Side-chain swaps in a minibinder against a DUF86 domain-containing protein

The surface that the binder covered was a mostly helical face of a DUF86 domain-containing protein from Bacillota. It combined hydrophobic side chains and glycines with charged residues and an adjoining loop. The binder was a helical miniprotein of 71 residues. All structures and changes in binding described here were computed, and none was measured.

Target sequence: MVEEKLVRTKLKELRSYLNQLDKYQEITVEELENNLEQRWVIERGLQLSIQLVLDIGNHILSEEGITVNNYTGILKELGELEVIPPEFAKKIKGMAGFRNVLVHDYMEVDLELLVRVINNSLKDFKKFAQYILDYLNNN

Starting binder sequence: MSKEEELEEELKKVKEKIEEALKKIEEGGIDEFEGLDPFLKAFIKQVFKQKGGPVEERLYFAKMALELLEQ

Folding the sequences together gives this model.
Amino acid sequence: MVEEKLVRTKLKELRSYLNQLDKYQEITVEELENNLEQRWVIERGLQLSIQLVLDIGNHILSEEGITVNNYTGILKELGELEVIPPEFAKKIKGMAGFRNVLVHDYMEVDLELLVRVINNSLKDFKKFAQYILDYLNNN
Amino acid sequence: MSKEEELEEELKKVKEKIEEALKKIEEGGIDEFEGLDPFLKAFIKQVFKQKGGPVEERLYFAKMALELLEQ
Repeated sequence: MVEEKLVRTKLKELRSYLNQLDKYQEITVEELENNLEQRWVIERGLQLSIQLVLDIGNHILSEEGITVNNYTGILKELGELEVIPPEFAKKIKGMAGFRNVLVHDYMEVDLELLVRVINNSLKDFKKFAQYILDYLNNN
Repeated sequence: MSKEEELEEELKKVKEKIEEALKKIEEGGIDEFEGLDPFLKAFIKQVFKQKGGPVEERLYFAKMALELLEQ
């Protein structure tokens, strides 16, 4: 059985980060070029949000007796177990790779991509959270 | 061939495989290409754009991108 309290705590943290990121809806590349502090908040908020998605997924997989060797398999396996819909898993599978752009790239991150994620993909984090809540409520 | 040169050659081959996979997606139609995960597209773009950093790390990320693309 999945340790429900641990997962719900992580979901609360995820929601907190997403609420902060929502403040940057409609942001432009020019605004990010001119405001390093906003850029740091956005990059760190996304990094932490993705890490929470992956940590939640890995915890659930571990409780289901599934071990993945790296982050690339977590979302795929959640889809195969139908914890999240398989087609949704395919839509967000690149989160693991994108996290590495935010963490390991000491050069400038692509600001157009950052803006695109903020403006278009925060809903995917929210959908993930809801699928996990539904999973917890039905198991 | 030095270790560094071997890793650079392997990185080139992995990038070629990524390009081949992307071409197959494009041949499958605009909807399949446009429906690619925006996180994955961003990651792939960075893999090809990255000029600095240890070649071992760049190779690791390129292999990850290919694995995700082929899932």

At the start, the binder's second helix laid F39, A42 and F43 against a patch that included target G94, G97, F98 and V101. Its third helix ran past target T72, K93, N100 and H104. Each mutant was compared with the parent sequence, meaning the best design up to that point. Residues below belong to the binder unless marked as the target's.

The prediction for L68V was that binding went down. In the third helix, L68 had rested against target T72 and K93, with a backbone hydrogen bond to the latter. The mutant could not be placed reliably on the target, so its contacts were unknown. Valine is shorter than leucine and less suited to helices, and either property may have mattered.

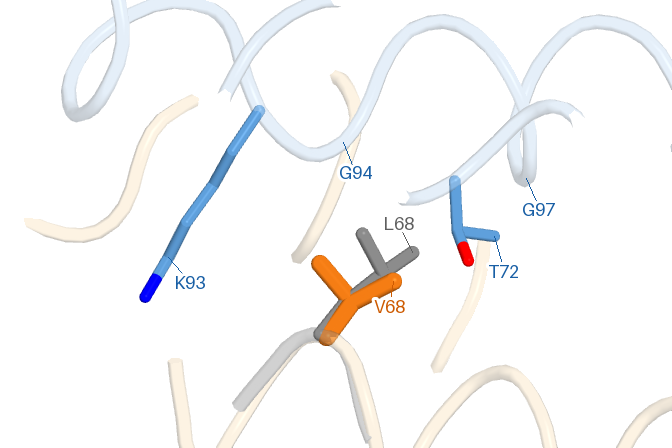
L68V beside target T72, K93, G94 and G97, with the old side chain in gray, the new one in orange and target residues in blue. Throughout, dashed lines are the polar contacts of just the one model drawn; only those that persist from model to model count as bonds in the text.

Relative to the parent sequence, F43Y probably bound worse in the model. F43, in the second helix, had lain over target G97 and V101, and no dependable bound structure emerged with tyrosine. A glycine lets a ring approach the target backbone closely, so there may have been little room for an added hydroxyl, or no partner for it.

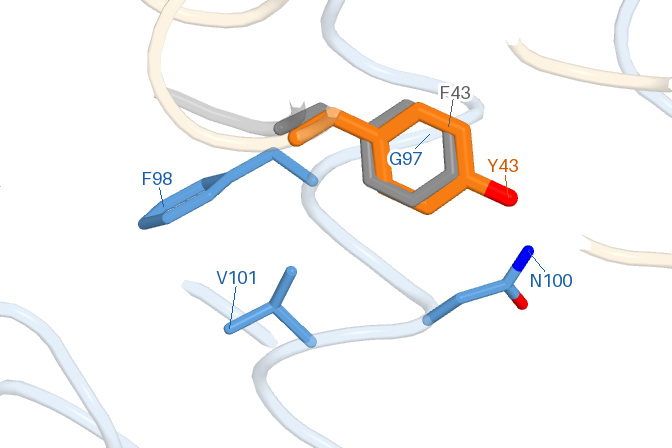
F43Y with target G97, F98, N100 and V101.

According to the model, F39I with L69Y likely diminished binding greatly. F39 had nestled among target G94, M95, F98, V117, S121 and F125, whereas L69 in the third helix had only grazed target K93. The mutant's position on the target was uncertain. Isoleucine may have failed to fill the space left by the ring, although the effects of the two swaps could not be separated.

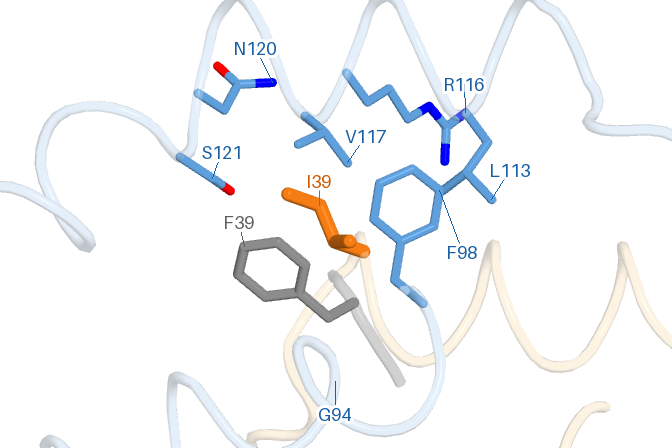
F39I among target residues including G94, F98, V117 and S121.

For F43E with M64Q, the computed verdict was a steep drop in binding. The swaps removed the ring over target G97 and V101 and the third-helix methionine touching target T72, and no trustworthy complex resulted. Burying a charge against a nonpolar surface is costly, which made glutamate a plausible cause, though glutamine may have contributed.

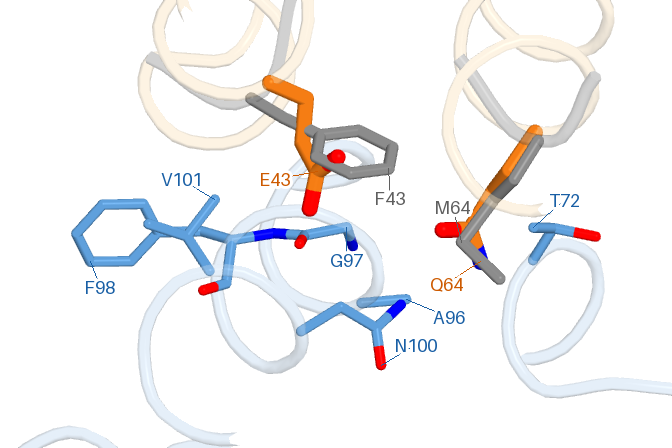
F43E and M64Q laid onto the earlier design's pose, with target T72, A96, G97 and V101.

Compared with the parent sequence, F39R with L69K was predicted to bind far worse. Again the model found no convincing placement. Arginine brought a charge to the position that had fitted against target M95, F98 and F125, while lysine added one near the positive target K93. Both mutants lacking F39 fared badly, suggesting that the ring mattered, but both had also changed L69.

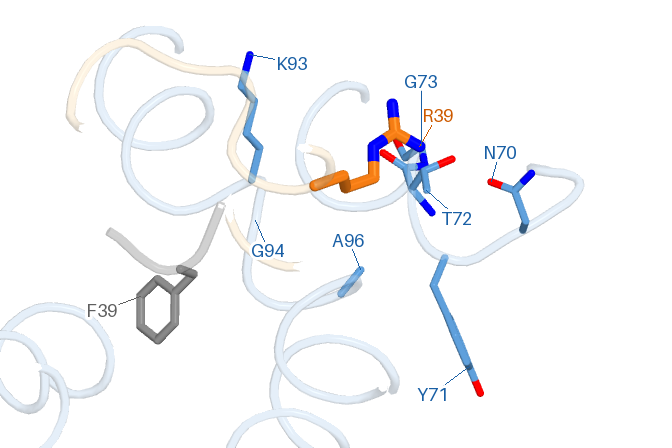
F39R laid onto the earlier design's pose, in a view that includes target T72, K93, G94 and A96.

Going by the model, F61Y likely had no effect on binding. F61, in the third helix, had leaned on target N100 and H104. Tyrosine kept those contacts, reached target M107 and formed a hydrogen bond to target H104. A new hydrogen bond may only repay the cost of taking a polar group out of water. The starting design remained the parent sequence.

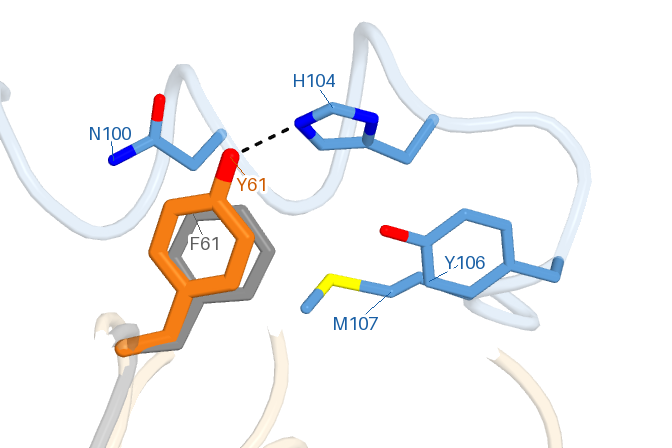
F61Y with target N100, H104, Y106 and M107.

The call on Q50M was that predicted binding went up. Q50, in the loop after the second helix, had made no lasting contact, whereas methionine settled against target M107. F43 also reached that residue and Q46 met target E108, while K45 lost touch with target L113. A flexible hydrophobic side chain seemed to extend the interface onto the target's loop. Q50M entered the parent sequence.

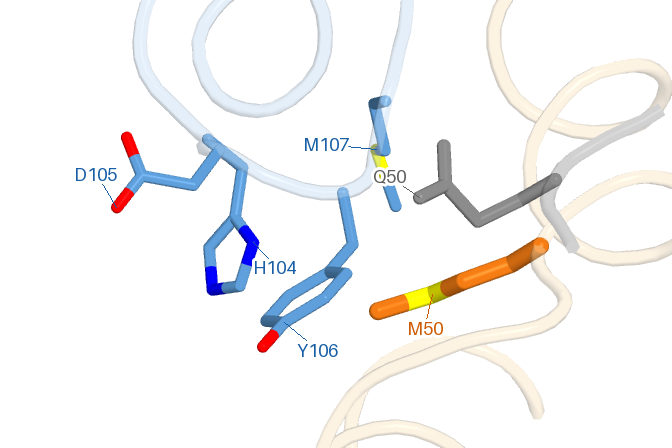
Q50M with target H104, D105, Y106 and M107.

Against this new parent sequence, L36F with R58M probably bound better, as modelled. Loop position 36 had no regular partner before or after. R58 in the third helix had none either, but M58 lay against target Y106. P54 joined it there and K49 gained a salt bridge to target D110, although some packing was lost, including that of F43 on target V101. The contacts pointed to methionine covering the tyrosine ring, without ruling out a role for F36. Both swaps were kept.

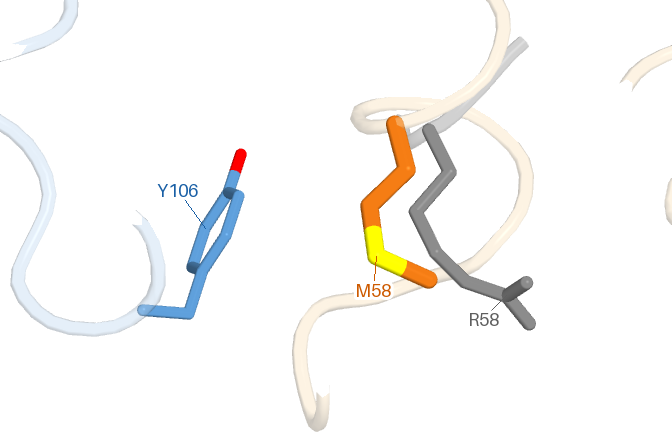
R58M with target Y106.

The model indicated that F61R likely weakened binding. By now F61 touched target N100, H104, Y106 and M107. Arginine formed a hydrogen bond to target N100 and stayed against target M107, but gave up target H104 and Y106. M50 and M58 also lost their contact with target Y106, so the new bond apparently did not make up for looser packing around that ring. The swap was dropped.

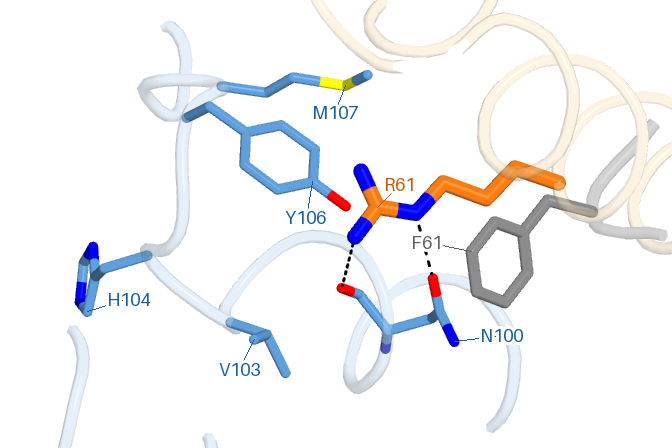
F61R with target N100, V103, H104, Y106 and M107.

For F33E with F61Q, the prediction was a rise in binding. Q61 no longer touched target H104, but it hydrogen-bonded to target N100 and Y106 while staying against target M107. K51 gained a backbone-to-backbone hydrogen bond with target Y106, as E57 lost its own bond to that residue. Loop position 33 had no stable contact in either form. Glutamine may have supplied polar bonds while preserving the packing that arginine disturbed, though F33E could have helped indirectly. Both swaps were carried forward.

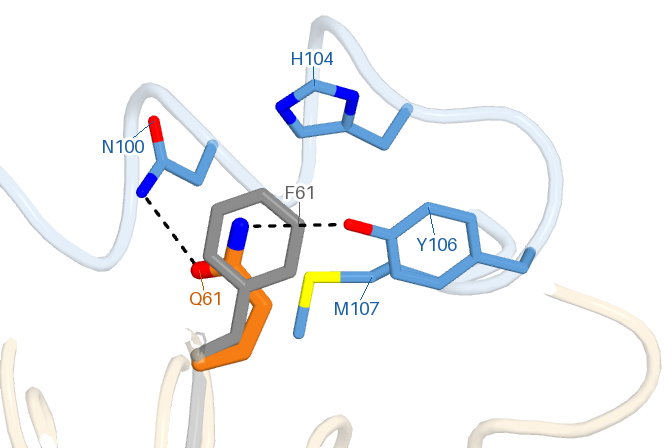
F61Q with target N100, H104, Y106 and M107.

Relative to the parent sequence, M50F with Q61L was expected to bind worse. F50 touched target Y106 and M107, just as methionine had. L61 sat against target N100, H104 and M107, but its side chain could not make glutamine's hydrogen bonds. The backbone bond from K51 to target Y106 and the salt bridge from K45 to target D110 also disappeared. Added hydrophobicity seemed a poor trade for these polar links, and neither swap was kept.

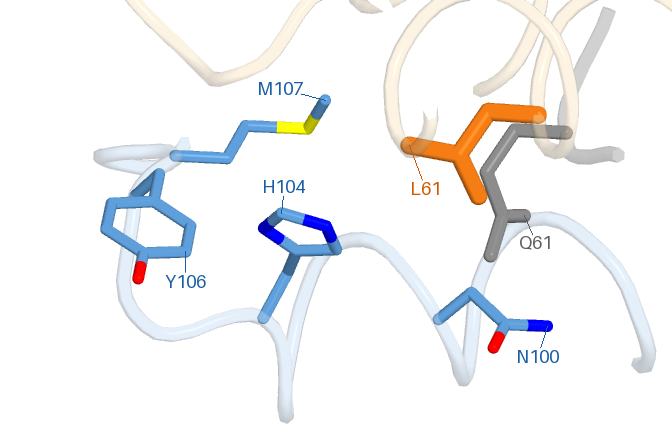
Q61L with target N100, H104, Y106 and M107.

By the model's account, D37G with Q46A likely enhanced binding. D37, just before the second helix, had touched target K91 and I92 and hydrogen-bonded to the backbone of target K93 and G94. Glycine retained none of this. Within the helix, Q46 had contacted target V101 and L113, while alanine met target V101 and M107. E33 gained a salt bridge to target K91 and P38 reached target R116, although K49 lost its bridge to target D110.

The contacts alone did not clearly explain the gain. Glycine may have let the loop relax, or the small, helix-favoring alanine may have fitted its nonpolar neighbors better. Both swaps joined the parent sequence.

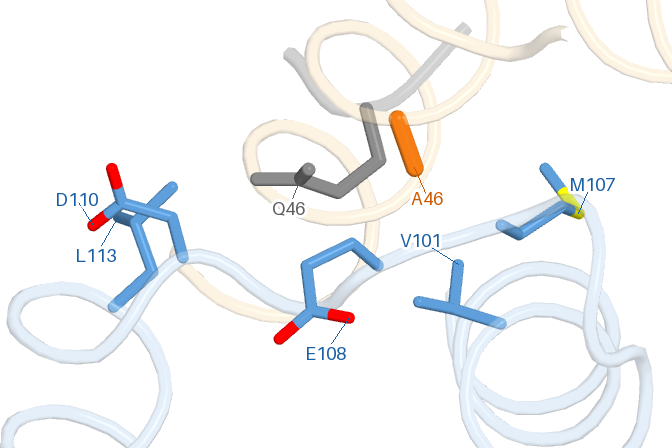
Q46A with target V101, M107, E108, D110 and L113.

The computed result for E19K with G35D was that binding stayed flat. Position 19, in the first helix, did not engage the target with either charge. G35, in a loop, had brushed target K90, K91 and K93, and aspartate only skimmed target K91. E33 lost its salt bridge to that lysine, while Q71 gained a hydrogen bond to the backbone of target T72, perhaps an even exchange. The parent sequence was unchanged.

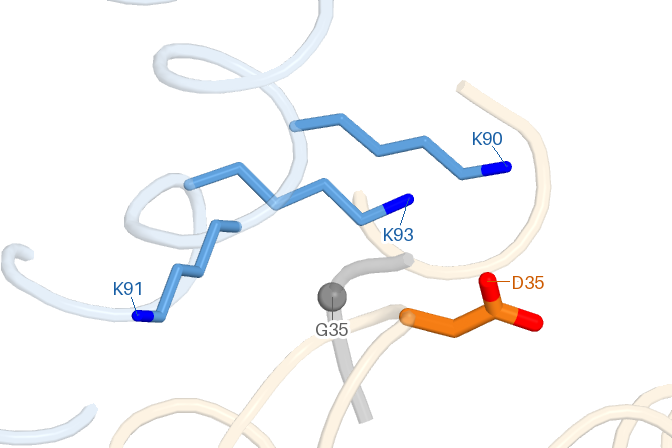
G35D with target K90, K91 and K93.

Set against the parent sequence, G35D alone probably bound about the same in the model. Aspartate formed no persistent contact, despite the target lysines that glycine had brushed. E33 moved its salt bridge from target K91 to target R116, and Q71 again bonded to target T72. The extra charge appeared to rearrange polar contacts for no net benefit, and it was not adopted.

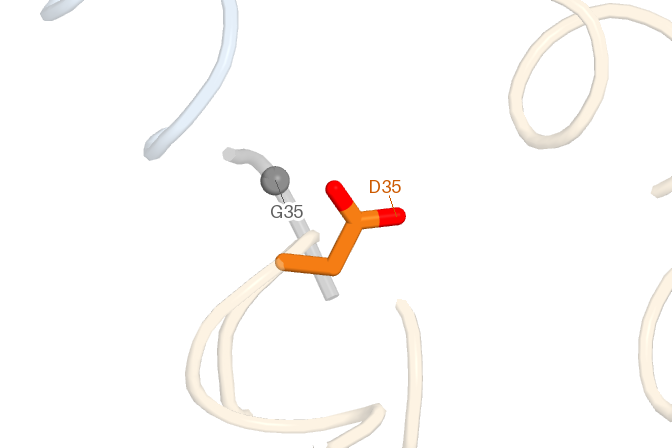
G35D, with the old binder laid onto the new pose and no target residue close enough to be drawn.

The model suggested that L40P with A42V reduced binding sharply. Both positions lay in the second helix. L40 had touched target G94, a contact that proline lost, and A42 had fitted against target F98 and L113, of which valine kept only the latter. Links from E33 to target K91, P38 to target R116 and Q61 to target Y106 were also lost. Proline may have distorted the helix, or valine may have been too bulky for alanine's place. Both swaps were discarded.

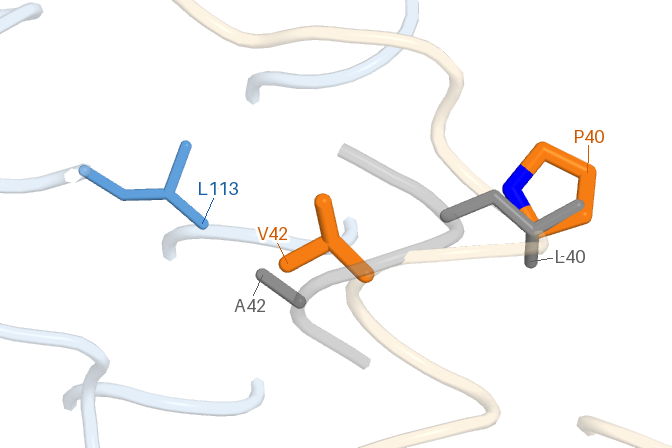
A42V and L40P with target L113, the old binder laid onto the new pose.

For I30M with G35D, predicted binding came out level. Loop position 30 had no consistent target contact as isoleucine or methionine, and D35 made only glancing contact with target K90 and K91. E33 again traded target K91 for target R116 and Q71 bonded to target T72, while P38 left target R116. As in the other mutants carrying G35D, shifts at the rim seemed to count for little. Neither swap was retained.

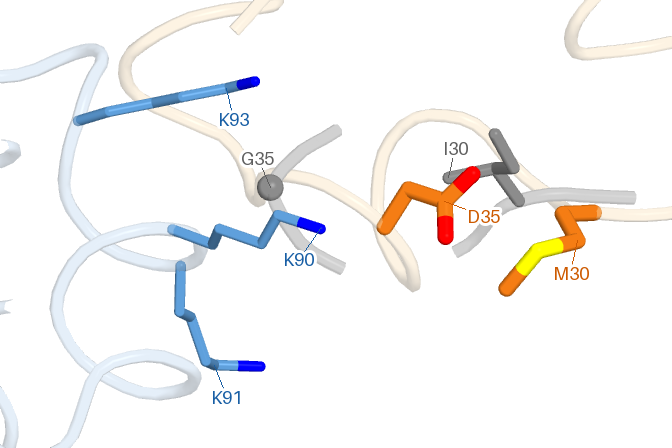
G35D and I30M with target K90, K91 and K93.

The best design overall carried F33E, L36F, D37G, Q46A, Q50M, R58M and F61Q. It was predicted to bind far better than the starting design, and its interface was modelled with confidence.

Final binder sequence: MSKEEELEEELKKVKEKIEEALKKIEEGGIDEEEGFGPFLKAFIKAVFKMKGGPVEEMLYQAKMALELLEQ

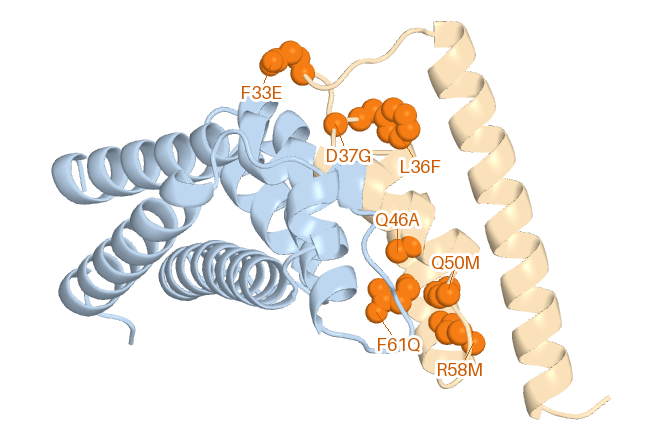
The whole final complex, with the target in pale blue, the binder in pale orange and side chains that differ from the start as orange spheres.

The predictions favored a hydrophobic center on the binder's second helix: phenylalanine at 39 against target M95, F98 and F125, phenylalanine at 43 over target G97 and V101, leucine at 40, and small alanines at 42 and 46. On the third helix, they preferred leucine to valine at 68, beside target T72 and K93. Around target Y106 and M107, they favored methionines at 50 and 58, with a neutral glutamine at 61 bonding to target N100 and Y106. Salt bridges from E32, E33 and K45 to target R116, K91 and D110, respectively, lined the edge. Among the retained swaps, only Q50M was tested alone, so the others were supported only as pairs.

The changes to avoid, on these predictions, were tyrosine at 43, arginine at 61 and valine at 68. Paired swaps also argued against replacing F39, putting a charge at 43, combining proline at 40 with a larger residue at 42, and combining phenylalanine at 50 with leucine at 61. In the models, this target favored a binder that left the central helix's nonpolar fit intact and added both packing and hydrogen bonds along the neighboring target loop.